# Reading an Interface: Greasy Ridge, Charged Rim

What does a protein surface ask of a binder when oily side chains run down its middle and positive charges crowd its edges? Bury the oily part with well-fitted nonpolar groups, and the lysines at the rim still need partners. Supply too much charge, and the middle is left poorly covered. That is the problem posed by the target here, a two-component response regulator, ARR22-like isoform X1, from Ipomoea. The binder is a 72-residue minibinder.

Structures and rankings alike are computed predictions of interface quality; no experiment stands behind them.

Target sequence: MTEKICSHYQKMCIGLLEMDMDSKNVGKGLTALVVEDSPILQLVHKTLLKKYGVEVQVVNNGEEAVVLHRSGARFDLLLMDKEMPIKDGVNATKELREMGVKSMIVGATSHGPGPVRDEFLAAGLDECLVKPLRAEVVLGVINKLVA

Starting binder sequence: SDIIEKVMERLEKFVDDPEFREEVRRVLEKYPELSEVLYVLLEDLDPDDEDDKKFVEELVKNLIKYVKEKNQ

Co-folded model of the target and the binder:
């Protein structure tokens, strides 16, 4: 728990500030692209981002993400699944960065720390998360965008 | 089904309608990959927080709707 270093006194002060910083609209005005091949996981990830006010579009694989960006579409955040048919998250991320896409790209994978995660990060991710995604972790990503 | 029972136990704190909860059980039986996903989300959320309750209700309704439409 990364907040263990926060003192009890600081947690009490943070709690008062968090009352004024209600998380339900933290992502208002932000746009996200969910790149995920599972329709049911697309729905989970979309609903989770919408919980925080983010406007969400969904595509089914890395190739669709690349094609969409070639057409001129731009997003504040890409939530990029790693394993997808046609074009996986590693190759999609590389291509998007080669095109000059500057969006925050956050990878999602079932693999914890190790070579698989390192390869995905090296493709050009800003961050790599382990699935299943927690609401607090998604909120943390959104907070980095608005910071 | 052990993970499914853990999900159903936690879900009871978010969703009052028992028939609606049984629809979720059927979704989890058809899409077992959702069991861990829902378990993690439900553990992370507060059943006494109105926004968290609304989120869980919306998510569950959308999942049930998706499954019903696939079965038509």
């Amino acid at each position: 728990m990364t907040e263990k270093i926060c003192s009890h006194y600081q947690k009490m002060c943070i709690g008062l500030l968090e009352m004024d910083m209600d998380s339900k609209n933290v992502g208002k005005g932000l746009t996200a692209l969910v790149v995920e091949d599972s329709p049911i996981l697309q729905l989970v990830h979309k609903t989770l981002l919408k919980k925080y006010g983010v406007e969400v579009q969904v595509v089914n694989n890395g190739e669709e993400a690349v094609v969409l960006h070639r057409s001129g579409a731009r997003f504040d955040l890409l939530l990029m699944d790693k394993e997808m048919p046609i074009k996986d998250g590693v190759n999609a991320t590389k291509e998007l960065r080669e095109m000059g896409v500057k969006s925050m790209i956050v990878g999602a994978t079932s693999h914890g720390p190790g070579p698989v995660r390192d390869e995905f990060l090296a493709a050009g991710l800003d961050e790599c998360l382990v699935k299943p995604l927690r609401a607090e972790v998604v909120l943390g990503v959104i907070n980095k965008l608005v910071a | 089904s052990d993970i499914i029972e853990k999900v159903m136990e936690r879900l009871e704190k978010f969703v009052d309608d028992p028939e609606f909860r049984e629809e979720v059980r059927r979704v989890l039986e058809k899409y077992p990959e959702l069991s861990e996903v829902l378990y993690v989300l439900l553990e992370d959320l507060d059943p006494d927080d109105e926004d968290d309750k609304k989120f869980v209700e919306e998510l569950v309704k959308n999942l049930i709707k998706y499954v019903k439409e696939k079965n038509q």

On the target, P39, I40, L41, L43, V44 and L48 form the greasy ridge, with T47 among them. K24, K46, K50, K51 and R134 supply positive charge, and P132 and A135 lie at one end. The binder answers mainly with helices 3 and 4 and the loop between them. The starting design is the first current lead.

## L45G + D51Y

What happens if binder L45, in the loop, shrinks to glycine while D51, on helix 4, becomes tyrosine?

Result: the mutant ranks far lower, and the starting design remains the current lead. Before the change, L45 lightly touches target K51 and A135, and D51 lies against target K24. Afterward the model finds no credible placement. One likely factor is the lost negative charge beside K24, but the pair cannot be separated.

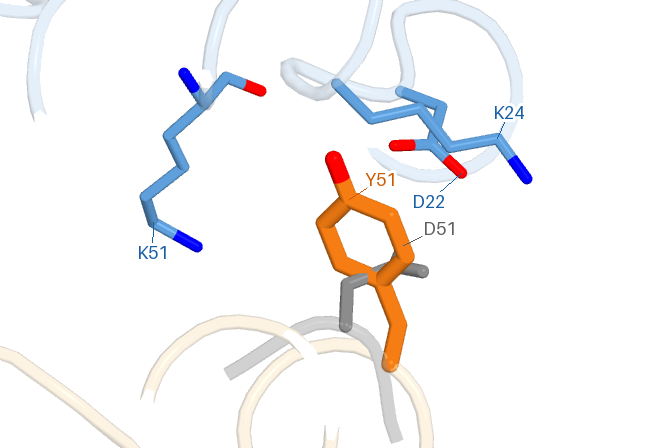
Close-up of D51Y, old side chain gray and new one orange, laid onto the earlier design's pose, with target D22, K24 and K51 in blue. The close-ups each come from a single predicted structure, whose polar contacts are dashed; only those that persist from model to model count as bonds in the text.

## V40T + V60S

Two valines turn polar: V40 on helix 3, near the target's P132 and R134, and V60 on helix 4, away from the target. Does polarity help?

Result: this is a better predicted binder, and it becomes the current lead. T40 keeps the contacts with P132 and R134, while residue 60 touches nothing steadily before or after. The contacts therefore do not explain the gain, nor say which substitution brings it.

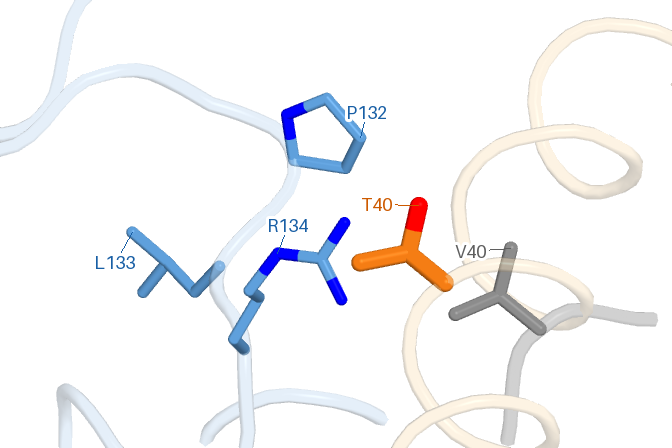
Close-up of V40T with target P132, L133 and R134.

## L41M + L45Y

Can the binder's L41, on helix 3, become the more flexible methionine while loop residue L45 becomes tyrosine?

Result: the pair is predicted to be strongly deleterious, so the current lead stands. L41 had covered target L48 and A135; L45 had only grazed K51 and A135. The mutant has no trustworthy pose, so its new contacts cannot be read. Poorer packing by methionine is possible, but tyrosine may be equally responsible.

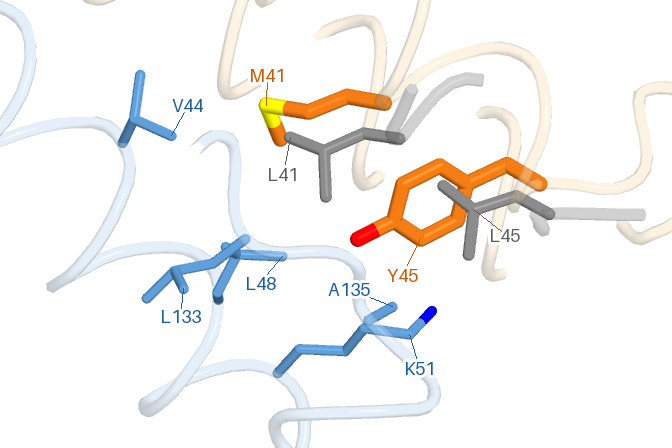
Close-up of L41M and L45Y with target V44, L48, K51, L133 and A135.

## T40I + D52Q

Now T40 becomes the bulkier, nonpolar isoleucine, and D52, on helix 4, gives up its charge to glutamine. Which matters more, grease or charge?

Result: the mutant ranks far lower and is not carried forward. In the current lead, D52 forms a salt bridge with target K51, which neutral glutamine cannot replace. That loss is a plausible cause, though T40I changes too, and the modelled complex loses its definite arrangement.

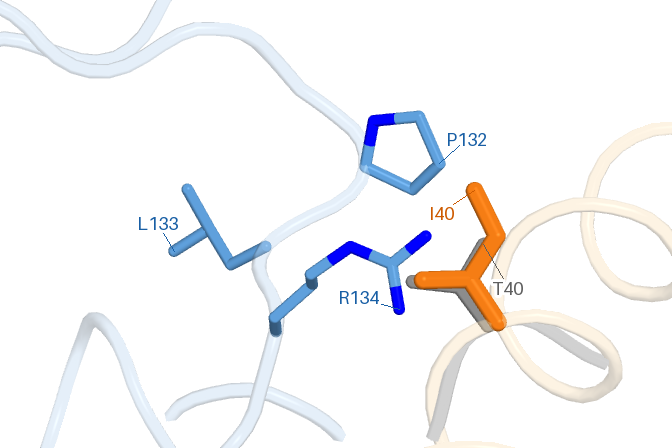
Close-up of T40I, laid onto the earlier design's pose, with target P132, L133 and R134.

## L45F + F55L

What if the aromatic ring moves, with loop residue L45 becoming phenylalanine and F55, on helix 4, becoming leucine?

Result: the mutant ranks higher and is the new current lead. F45 now packs against target T47 and K51, where L45 made only slight contact. L55 trades T47 and L48 for K50, keeping K51. The larger side chain probably covers more surface from the loop, but the two substitutions arrive together and share the credit.

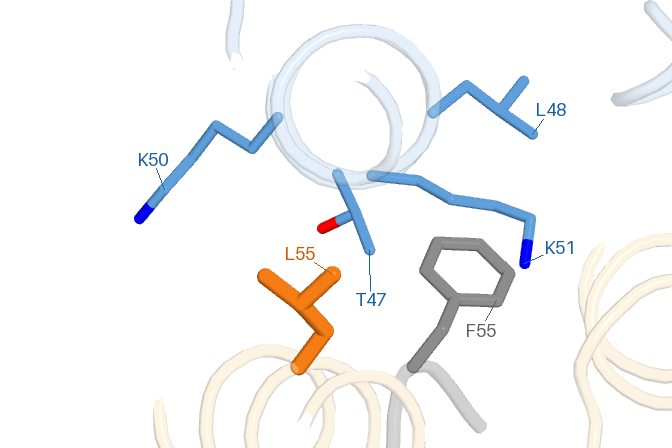
Close-up of F55L with target T47, L48, K50 and K51.

## R26G + L41Q

R26, on helix 2, has no steady target contact; L41 lies over the ridge. What follows if they become glycine and glutamine?

Result: a poorer predicted binder, so the current lead is unchanged. Q41 still meets target L48 but loses T47, and binder Y31 loses I40. A polar amide is probably a weaker match for this greasy surface, although R26G may also contribute.

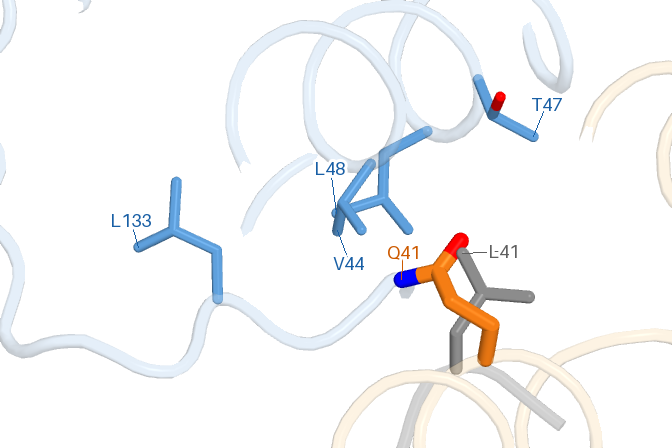
Close-up of L41Q with target V44, T47, L48 and L133.

## D44K + E58R

Suppose two acids become bases: D44, at the end of helix 3, and E58, on helix 4. Can the interface survive the reversal?

Result: the mutant ranks far lower, and the current lead holds. D44 had paired with target R134 and hydrogen-bonded to the backbone of A135; E58 had paired with K50. Now the binder adopts a different pose, with K44 at target L17 and M19 and R58 near K46. Repulsion between like charges is the likely problem.

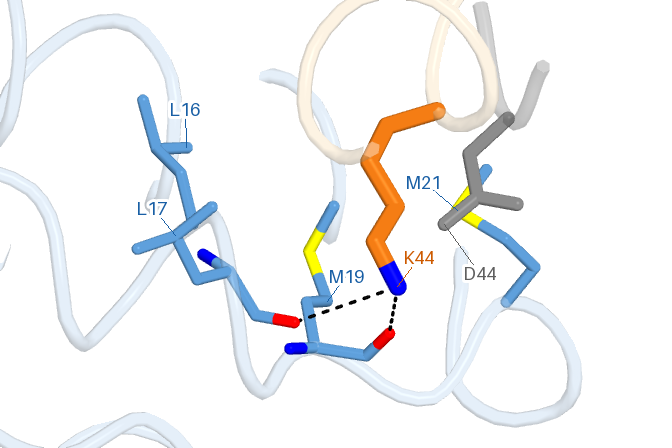
Close-up of D44K, with the old binder laid onto the new pose and target L16, L17, M19 and M21 drawn.

## L59A + Y66E

Both positions are on helix 4, facing the ridge. Can L59 shrink to alanine and Y66 become a charged glutamate?

Result: the pair is predicted to be strongly deleterious, and the current lead stays. L59 had spanned target L43, V44 and T47; A59 reaches P39 and L43 in a shifted pose. Y66 leaves P39 and I40, and E66 hydrogen-bonds to Y9 instead. Lost nonpolar bulk is a reasonable explanation, with the shares unresolved.

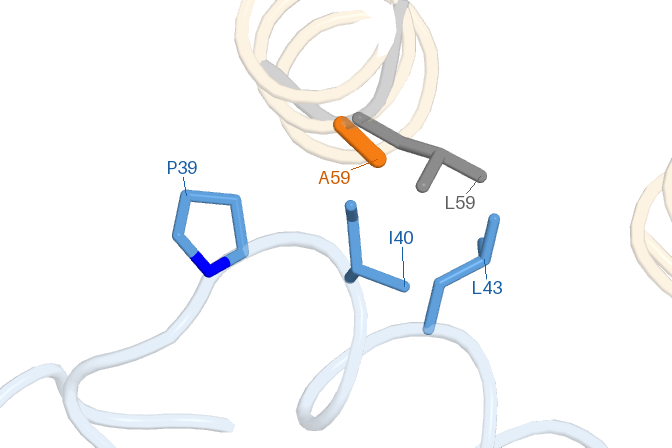
Close-up of L59A, with the old binder laid onto the new pose and target P39, I40 and L43 drawn.

## L34Y + N62D

L34, on helix 3, gains an aromatic ring, and N62, on helix 4, gains a negative charge near lysines. Is more contact worth more?

Result: the mutant is predicted to be neutral, so the current lead is kept. Y34 still covers target I40, while D62 keeps L43 and adds a salt bridge with K46. Yet Y31 and Y66 both lose contact with I40. The gains and losses may offset each other.

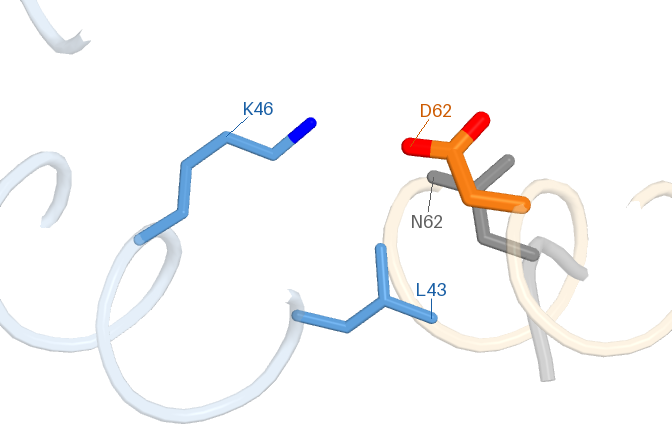
Close-up of N62D with target L43 and K46.

## E43K + L55G

How much does the L55 side chain matter on helix 4, if it is removed while E43, on helix 3, turns positive?

Result: far lower in the ranking; the current lead is retained. L55 had packed along target K50 and K51, and E43 had come only loosely near R134. No dependable pose emerges for the mutant. Glycine offers no side chain to cover the lysines, a likely weakness, but the new charge at 43 clouds the reading.

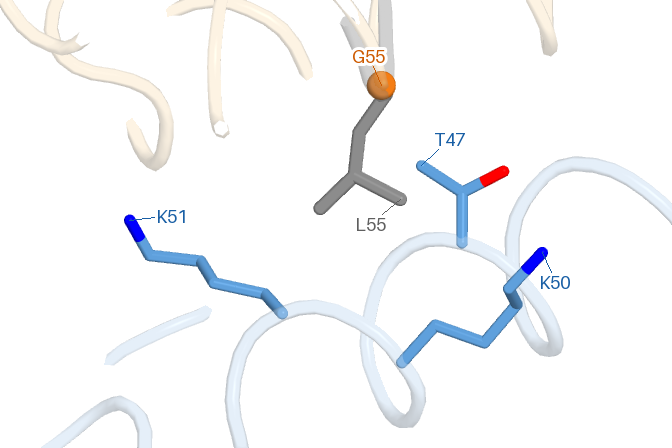
Close-up of L55G, laid onto the earlier design's pose, with target T47, K50 and K51.

## L59F + Y66E

If alanine is smaller than L59, what does a larger phenylalanine do, again alongside Y66E?

Result: a poorer predicted binder, leaving the current lead in place. F59 still touches target L43, V44 and T47, and E66 still meets P39 and I40. Around them, however, Y31 loses I40 and V37 loses L41 and V44. The bulkier ring may crowd its neighbors, while a charge beside greasy residues may also cost something.

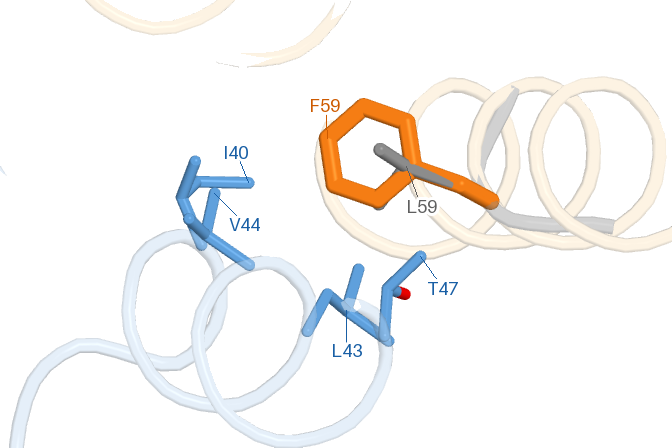
Close-up of L59F with target I40, L43, V44 and T47.

## E58D + I64V

Two mild trims on helix 4: E58 shortens to aspartate, and I64, which has no steady target contact, becomes valine. Does the shorter acid suffice?

Result: the mutant is predicted to be neutral, and the current lead continues. D58 loses the salt bridge with target K50, probably because its side chain is shorter. That the ranking barely moves suggests this bridge adds little to predicted binding.

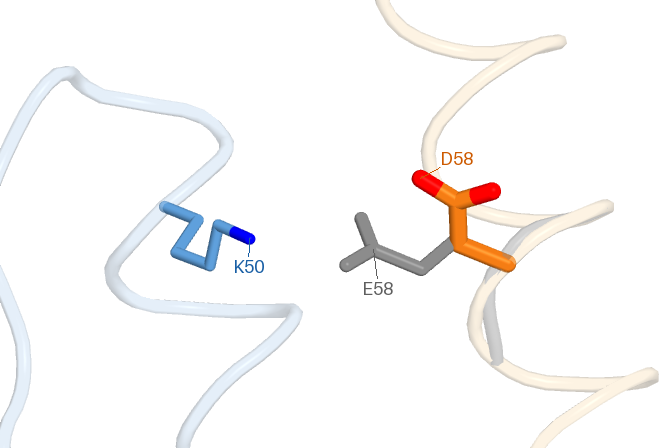
Close-up of E58D with target K50.

## D51E + E58R

What if D51, at target K24, lengthens to glutamate while E58 reverses its charge?

Result: the substitutions are predicted to be neutral together, so the current lead remains. E51 keeps its negative charge but only loosely approaches K24, and R58 has no steady contact in place of the bridge to K50. Retained charge at 51 may help explain the tolerance.

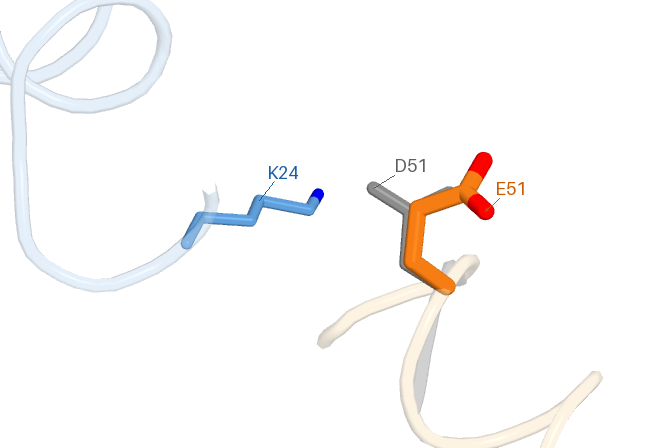
Close-up of D51E with target K24.

## T40V + N62K

Should T40 return to valine, and can N62 become a lysine close to the target's own?

Result: again about level with the current lead, which is kept. V40 packs against target R134 just as T40 does. K62 still covers L43, though its charge lies near K46 and K50. Perhaps the nonpolar part of lysine's side chain compensates for that unfavorable proximity.

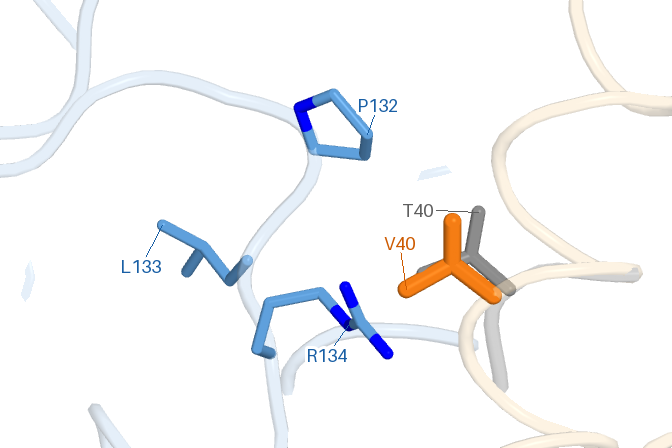
Close-up of T40V with target P132, L133 and R134.

## D51Q + L59Y

Here D51 loses its charge to glutamine, and L59 becomes tyrosine, a ring with a hydroxyl. Can the site accommodate both?

Result: the mutant ranks lower, and the current lead is undisturbed. Q51 no longer holds target K24. Y59 keeps L43, V44 and T47, but Y31 loses I40 and V37 loses L41 and V44, the same losses seen with F59. Excess size at 59 is a fair inference, with the missing charge a second candidate.

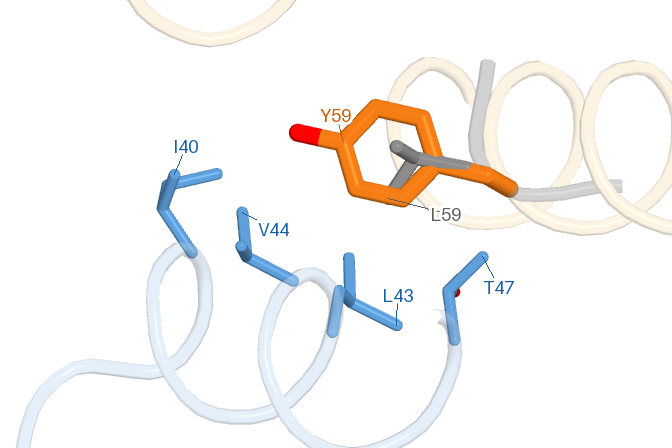
Close-up of L59Y with target I40, L43, V44 and T47.

## F45Y + L55K

Can F45 accept a hydroxyl while L55 becomes lysine, facing two target lysines?

Result: the pair is predicted to be strongly deleterious; the current lead stands. F45 had packed on target T47 and K51, and L55 on K50 and K51. The model offers no reliable pose for the replacement. Positive charge placed beside K50 and K51 is the likelier fault, but F45Y is not cleared.

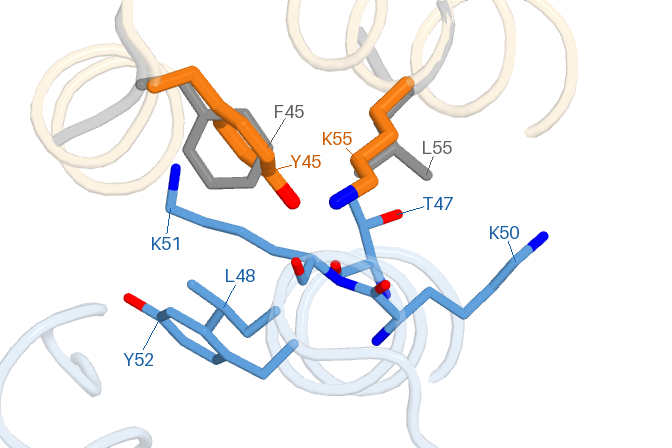
Close-up of F45Y and L55K, laid onto the earlier design's pose, with target T47, L48, K50, K51 and Y52.

## V37I + F45L

V37, on helix 3, grows by one carbon, and F45 returns to leucine. Are such conservative swaps harmless?

Result: no, this is a poorer predicted binder, and the current lead is kept. I37 retains target L41 but loses V44; L45 retains K51 but loses T47. The smaller loop side chain probably covers less, though V37I may share the blame.

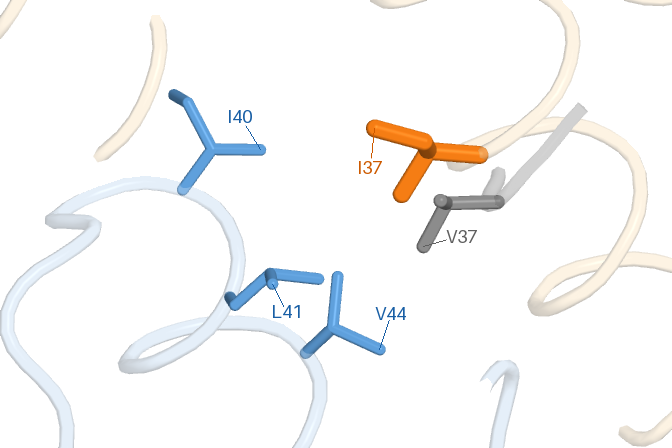
Close-up of V37I with target I40, L41 and V44.

## F45H + L59V

Finally, F45 becomes histidine, a more polar ring, and L59 becomes the shorter valine. Is a ring of any kind enough at 45?

Result: the mutant ranks far lower, so the current lead is the overall best. F45's contacts with target T47 and K51, and L59's with L43, V44 and T47, give way to a complex without a convincing pose. Reduced nonpolar cover is a plausible cause, shared between the two positions.

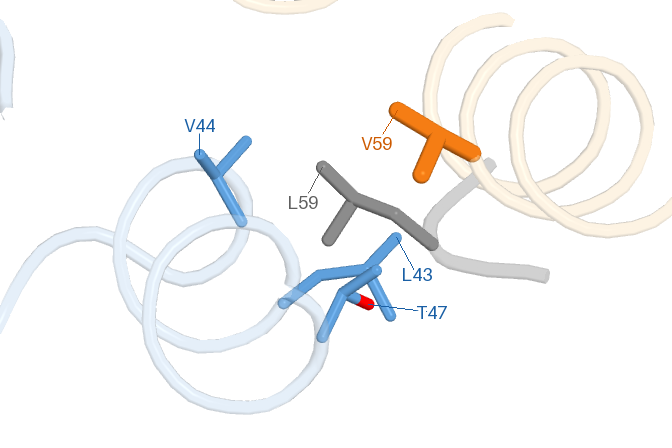
Close-up of L59V with target L43, V44 and T47.

## The final design

The final design carries V40T, L45F, F55L and V60S, and it is a far better predicted binder than the start.

Final binder sequence: SDIIEKVMERLEKFVDDPEFREEVRRVLEKYPELSEVLYTLLEDFDPDDEDDKKLVEELSKNLIKYVKEKNQ

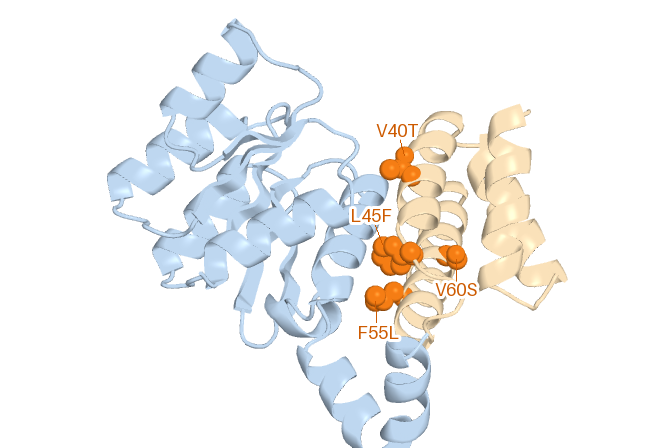
The whole final complex, target pale blue and binder pale orange, with the side chains that differ from the start as orange spheres.

## What this target wants from a binder

The predictions favor a nonpolar center. Leucine at 59 suits target L43, V44 and T47: smaller alanine and valine and larger phenylalanine and tyrosine all appear in lower-ranked mutants, though always with a partner change. Leucine at 41 and tyrosine at 66 also look worth keeping over the ridge, with the same caution.

At the lysine edge, the predictions favor phenylalanine at 45 and leucine at 55; glycine or lysine at 55 is best avoided. Keep acids at 44, 51 and 52, facing R134, K24 and K51. Glutamate is tolerated at 51, whereas the neutral or reversed replacements at these three positions all accompany losses.

Not every contact deserves equal protection. Position 58 tolerates losing its salt bridge, position 62 accepts either charge, and position 34 accepts tyrosine. Threonine and valine both serve at 40, while isoleucine there remains suspect. Because every mutant carries two substitutions, the natural next step is to test them singly.